Substitutions in a minibinder against a metallo-endopeptidase domain protein

The binder covers an exposed strand edge and the neighbouring helix on its target, a lysine-specific metallo-endopeptidase domain-containing protein from Phyllobacteriaceae. All structures and binding changes here are computed by a model, not measured.

Target sequence: MANTAIAGKNDAEWNPPVRFDHSYAGKLTVIYLPQKQVVTACAKLFSKYGVSATSSLVQRGCAAITGRTSCTVIVIDKTYALATPKAVLRHETGHCNGWAADHPN

Starting binder, 83 residues: QQTIELQENFPDPPKILKLNKEERKELREDILEELKEVLGMSEEEYEKFKKFFKKNPDKIKFSFRPNPKSGTYILDVVLTYDQ

Here is the predicted structure of the unmutated complex.
């Protein structure tokens, strides 16, 4: 069953708050993958770095701090479920900058 | 798929550091080894990963942006891996 209507918000609603919405002040590694591979790669990334997150078959990206000044971001390589790769990258960079996983305002 | 303007808010960063061919090759190899660990790849997965980027070196992009607090440059790496 397709979950695009349930999973998607428009790009503007996905942006992090301004205090997190800036360039990352360390090494940023971005990996673009087809959506199905994003799901698998994010599960591995979360497992490696101890991130307690539920995997989703409609996942569009993820981020994990991989070192003191290093962050790895995984992004869909084309628009999926109403999210563009650019919007996902901006959203996930927010997590690199300290935005908590439950997306507080 | 291309770098989607990683750090689009860094227009015209100084091009102070230019890597020669050999330096880019070494950097690519270092990045791939790092990602093996970061993504927890098996040796089999890693060999496929390495082979892909050996055949597609343009799918790894490097860029440098200034770190205003230290006067050094931060390396950003973008990979597109569509197996």
């Amino acid at each position: 069953m397709a979950n695009t209507a349930i999973a998607g918000k428009n790009d503007a609603e996905w942006n992090p708050p301004v205090r997190f919405d800036h360039s990352y002040a360390g090494k940023l590694t971005v990996i673009y993958l087809p959506q199905k591979q994003v799901v698998t790669a994010c599960a591995k990334l979360f497992s490696k770095y101890g991130v307690s997150a539920t995997s989703s078959l409609v996942q569009r990206g993820c981020a994990a701090i991989t070192g003191r000044t290093s962050c790895t971001v995984i992004v869909i390589d084309k628009t999926y479920a109403l999210a563009t790769p650019k919007a996902v990258l901006r959203h996930e960079t927010g997590h690199c900058n300290g935005w908590a996983a439950d997306h507080p305002n | 798929q291309q770098t989607i303007e990683l750090q689009e808010n860094f227009p015209d960063p100084p091009k102070i550091l230019k890597l020669n061919k050999e330096e880019r090759k070494e950097l690519r190899e270092d990045i791939l080894e790092e990602l093996k660990e970061v993504l927890g790849m098996s040796e089999e997965e890693y060999e496929k990963f390495k082979k892909f980027f050996k055949k597609n070196p343009d799918k790894i992009k490097f860029s440098f942006r200034p770190n205003p607090k230290s006067g050094t440059y931060i390396l950003d790496v973008v990979l597109t891996y569509d197996q």

Each design makes substitutions in the baseline, the best binder so far, and is compared with it.

What follows from I to P at position 4, in the binder's first helix?

Prediction: The substitution is strongly helpful and enters the baseline. Neither residue touches the target steadily, and the only new pairing puts binder D82 near the like-charged target D77. The contacts do not explain the gain.

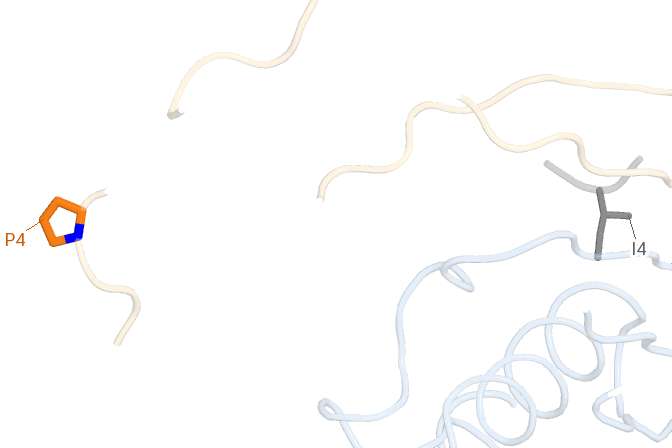
I to P at position 4, with the old binder overlaid on the new pose, the old side chain gray and the new orange; target residues, blue in close-ups, are too distant to appear. These views use one predicted model apiece and draw its polar contacts as dashes; the description keeps to bonds found in a majority of the models.

What about L to D at position 39, E to W at position 45 and D to E at position 76 together?

Prediction: This design is very harmful, and the model cannot place it reliably. In the baseline, L39 in the binder's second helix rests on target I31, E45 in its third helix pairs with target K44, and D76 in its second strand hydrogen-bonds to the backbone of target L28. Disturbing any of these could contribute.

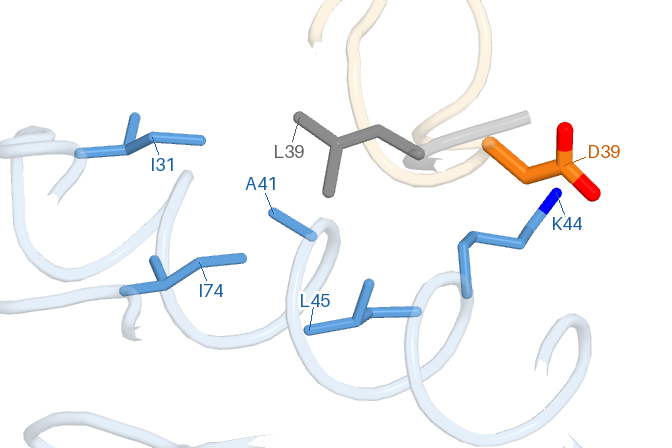
L to D at position 39, with target I31, A41, K44, L45 and I74.

How does L to N at position 39 fare alone?

Prediction: It is very harmful, again leaving no dependable pose. Asparagine is uncharged and close to leucine in size, so the likely problem is a polar group where a hydrophobic one meets target I31.

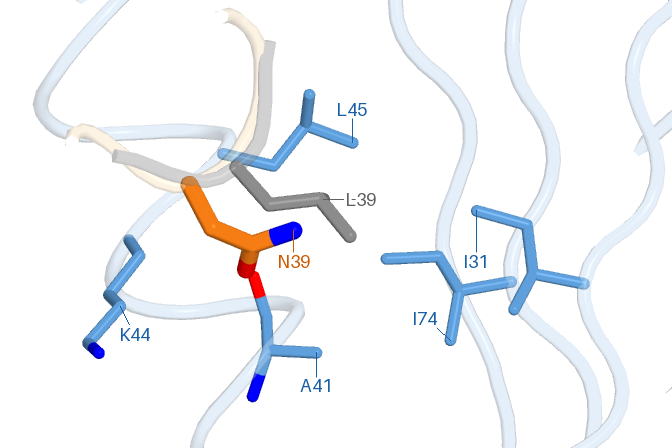
L to N at position 39, with target I31, A41, K44, L45 and I74.

What happens with E to Q at position 37, L to Y at position 39 and V to M at position 78?

Prediction: The combination is strongly harmful, and its placement is uncertain. Baseline E37 forms a salt bridge with target K48, while L39 and V78 lie against target I31 and Y32, respectively. Tyrosine may be too bulky for the leucine's place, though its effect is not isolated.

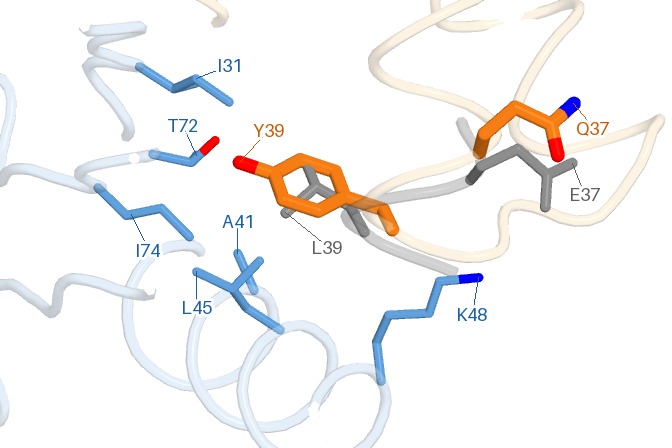
L to Y at position 39 and E to Q at position 37, with target residues including I31, L45 and K48.

And I to Q at position 31, V to F at position 77 and L to Y at position 79?

Prediction: These are very harmful together, and no trustworthy complex emerges. Binder I31 only grazes target K27, but binder V77 and L79 pair with the backbone of target L28, V30 and Y32 and lean on target T29 and I31. Two aromatic rings may crowd this strand pairing.

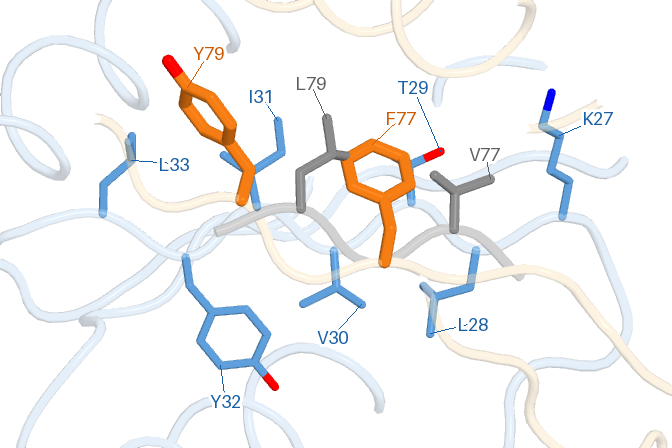
V to F at position 77 and L to Y at position 79, along target K27 to L33.

What does V to D at position 38, in the second helix, do?

Prediction: It is helpful and is carried forward. Valine sits against target Y49 and T72; aspartate hydrogen-bonds to both and contacts target L45 and Y49. The two hydroxyl groups plausibly favor a hydrogen-bond acceptor here. Meanwhile, binder F49 replaces binder L35 against target I31.

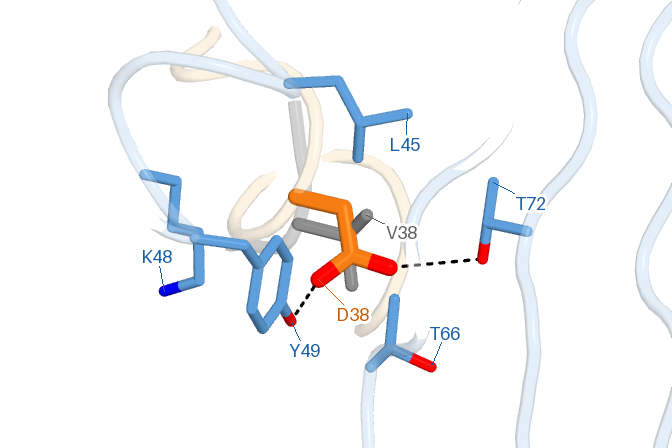
V to D at position 38, with target L45, K48, Y49, T66 and T72.

How does the second strand respond to V to A at position 77?

Prediction: The change is harmless but no improvement, so the baseline stands. Alanine loses the contact with target T29 yet keeps the backbone bonds to target L28 and V30. New packing of binder L35 on target I31 and binder V78 on target V30 may compensate.

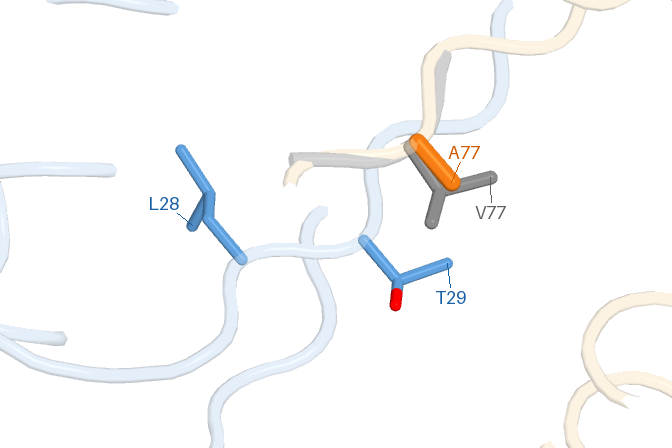
V to A at position 77, with target L28 and T29.

Further along that strand, what comes of T to V at position 80?

Prediction: This substitution is harmless and is not kept. Valine settles against target Y32, which threonine only brushes, but the closer contact brings no evident advantage.

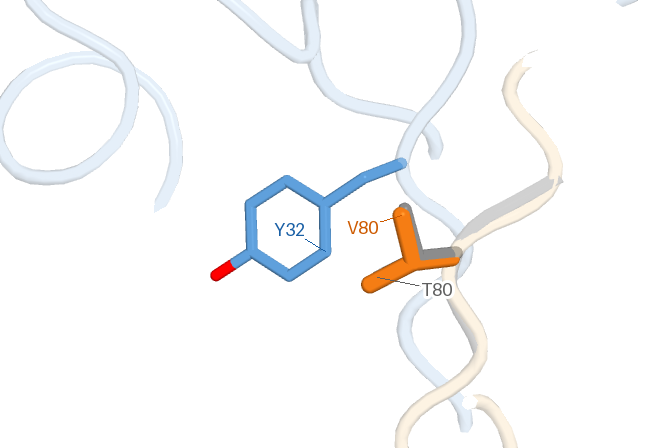
T to V at position 80, with target Y32.

What is the effect of I to Y at position 74, on the same strand?

Prediction: Tyrosine is helpful and joins the baseline. Both side chains lie over target A25 and G26. A flat ring may cover these small loop residues better, although the unchanged partners leave the reason open.

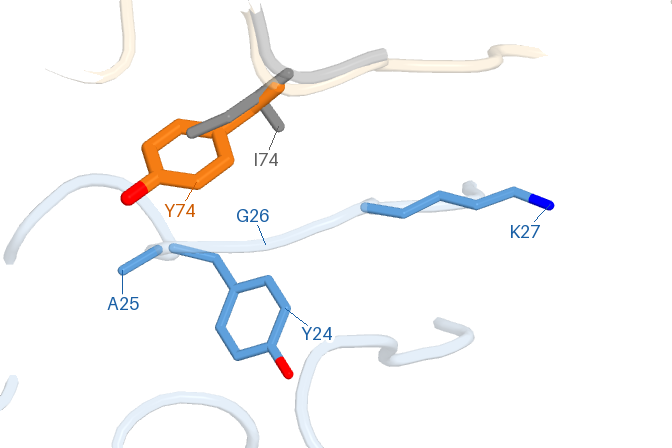
I to Y at position 74, with target Y24, A25, G26 and K27.

What if D to V at position 38 comes with R to D at position 65 and Y to W at position 74?

Prediction: The design is strongly harmful. Valine touches target Y49, T66 and T72 but loses the hydrogen bond to Y49. In the binder's first strand, R65 bonds to the backbone of target Y24 and G26, whereas aspartate, unable to donate such bonds, finds no steady partner. Tryptophan shifts from target A25 and G26 to S23 and A25. All three substitutions may share the blame.

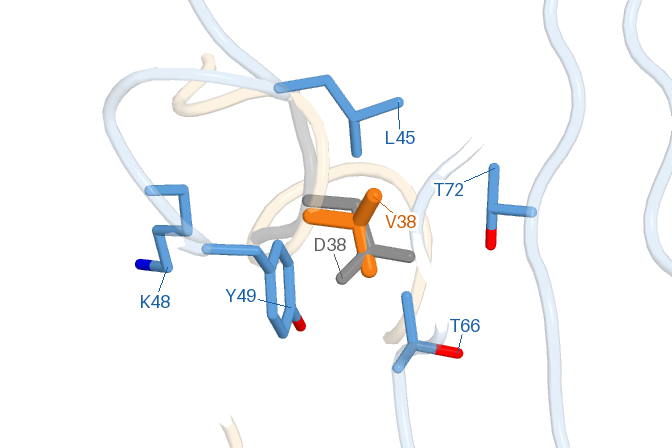
D to V at position 38, with target L45, K48, Y49, T66 and T72.

How does E to Q at position 26, in the second helix, compare?

Prediction: It is harmless, leaving the baseline unchanged. Neither residue has a lasting contact with the target, so this charge probably matters little to the interface.

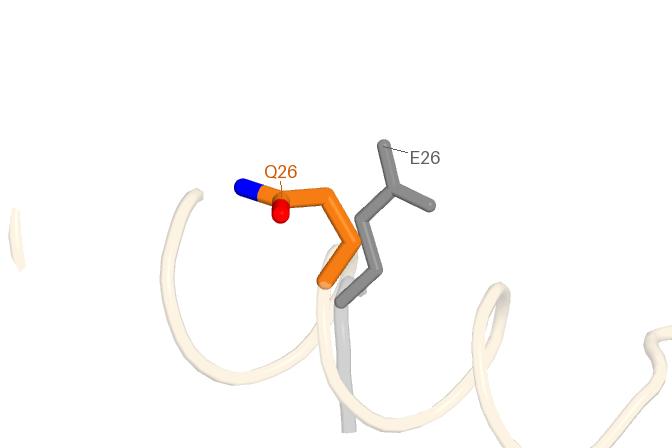
E to Q at position 26, with no target residue near enough to draw.

What about E to N at position 37?

Prediction: This too is harmless and is not adopted. In the current baseline, E37 only skims target K48, and asparagine does likewise. The earlier salt bridge is no longer there to lose.

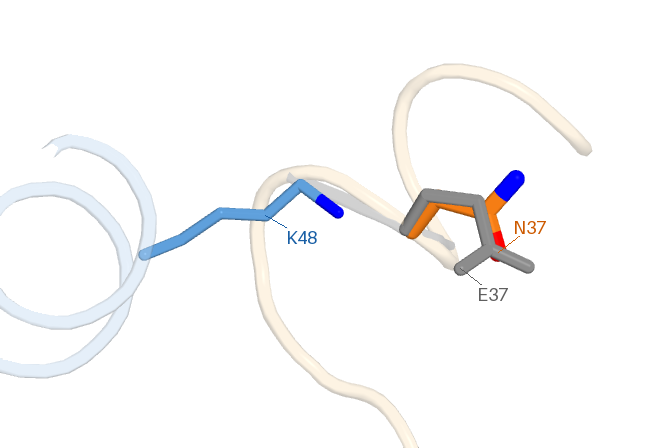
E to N at position 37, with target K48.

What results from L to D at position 75, in the second strand?

Prediction: Aspartate is very harmful here. Leucine lies along target K27 and makes a backbone hydrogen bond with target L28; aspartate hardly reaches either. Binder L35 also leaves target T29, although binder D38 gains a salt bridge with target K48. At this spot, K27 seems to offer its hydrocarbon stem for packing more than its charge for pairing.

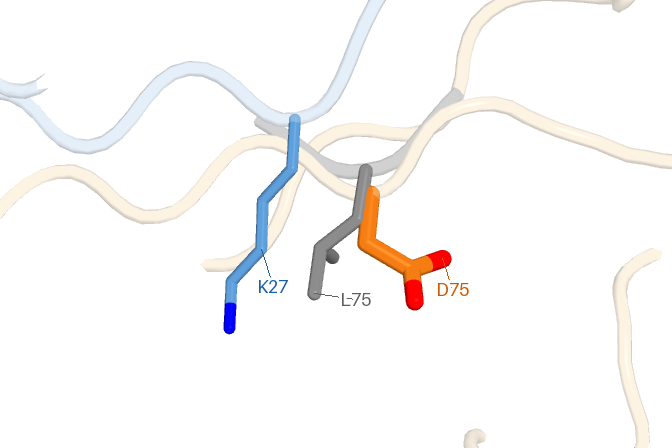
L to D at position 75, with target K27.

How do E to Q at position 37, D to T at position 76 and V to A at position 77 fare together?

Prediction: The set is helpful, and all three enter the baseline. Threonine packs against target L28, which aspartate scarcely meets. Position 37 still just grazes target K48, and alanine keeps its backbone bonds while giving up target T29. Binder L35 and L39 gain contacts with target I31 and A41, respectively, and binder R65 loses its bond to target G26. Since alanine alone is neutral on an earlier baseline, threonine is a plausible contributor, but no design isolates it.

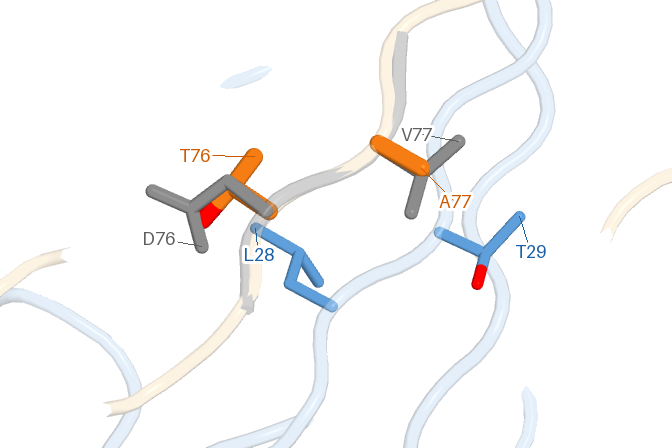
V to A at position 77 and D to T at position 76, with target L28 and T29.

What follows from G to S at position 40, T to S at position 76 and L to M at position 79?

Prediction: This design is harmful and is set aside. Binder loop residue 40, already brushing target K44, now brushes K48 too. Binder S76 and M79 keep their predecessors' contacts. Binder L75 slips off target K27, while binder R65 regains target G26 and binder V78 reaches target V30. These mixed shifts single out no cause.

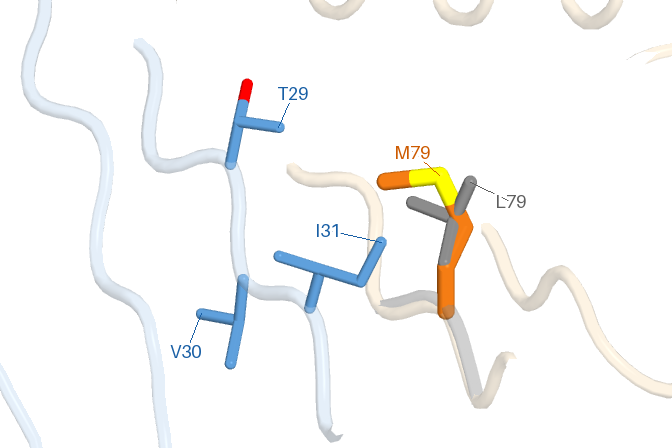
L to M at position 79, with target T29, V30 and I31.

What happens with L to F at position 6, P to A at position 11 and V to I at position 78?

Prediction: Together they are harmless, and the baseline stays. Position 6 has no steady target contact either way. Alanine loses the loop proline's contact with target S23, and isoleucine meets target Y32 as valine does.

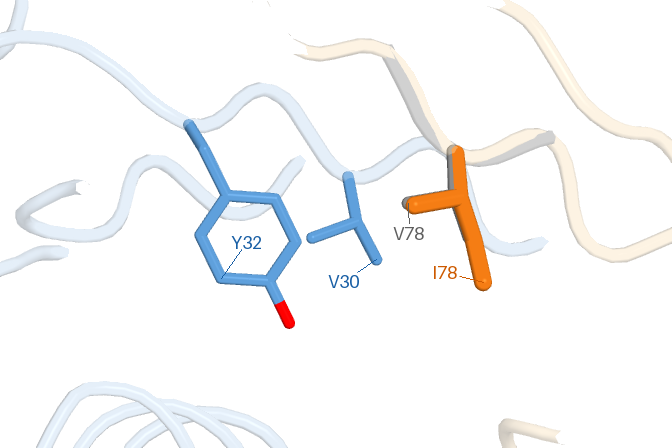
V to I at position 78, with target V30 and Y32.

The best design overall carries P4, Q37, D38, Y74, T76 and A77. It is predicted to be far better than the start, with a confidently modelled interface.

Final sequence: QQTPELQENFPDPPKILKLNKEERKELREDILEELKQDLGMSEEEYEKFKKFFKKNPDKIKFSFRPNPKSGTYYLTAVLTYDQ

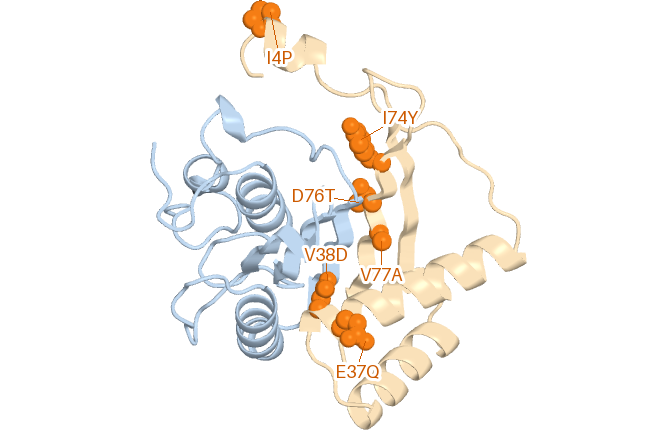
The final complex, with the target pale blue, the binder pale orange and side chains that differ from the start as orange spheres.

The predictions favor a binder strand whose positions 75, 77, 79 and 81 pair with the backbone of target L28, V30 and Y32. Along it, they favor tyrosine at 74, leucine at 75 and 79, and a small side chain at 77, with threonine at 76 as part of a helpful combination. Binder R65 supplies a hydrogen-bond donor to the target's loop. In the binder's second helix, they favor aspartate at 38, facing the hydroxyls of target Y49 and T72, and hydrophobic leucine at 39. Proline at 4 is favored for reasons the contacts do not reveal.

The clearest things to avoid are a polar residue at binder position 39 and aspartate at 75. Aromatic rings at 39, 77 and 79 and aspartate at 65 are also suspect, though they appear only in combinations.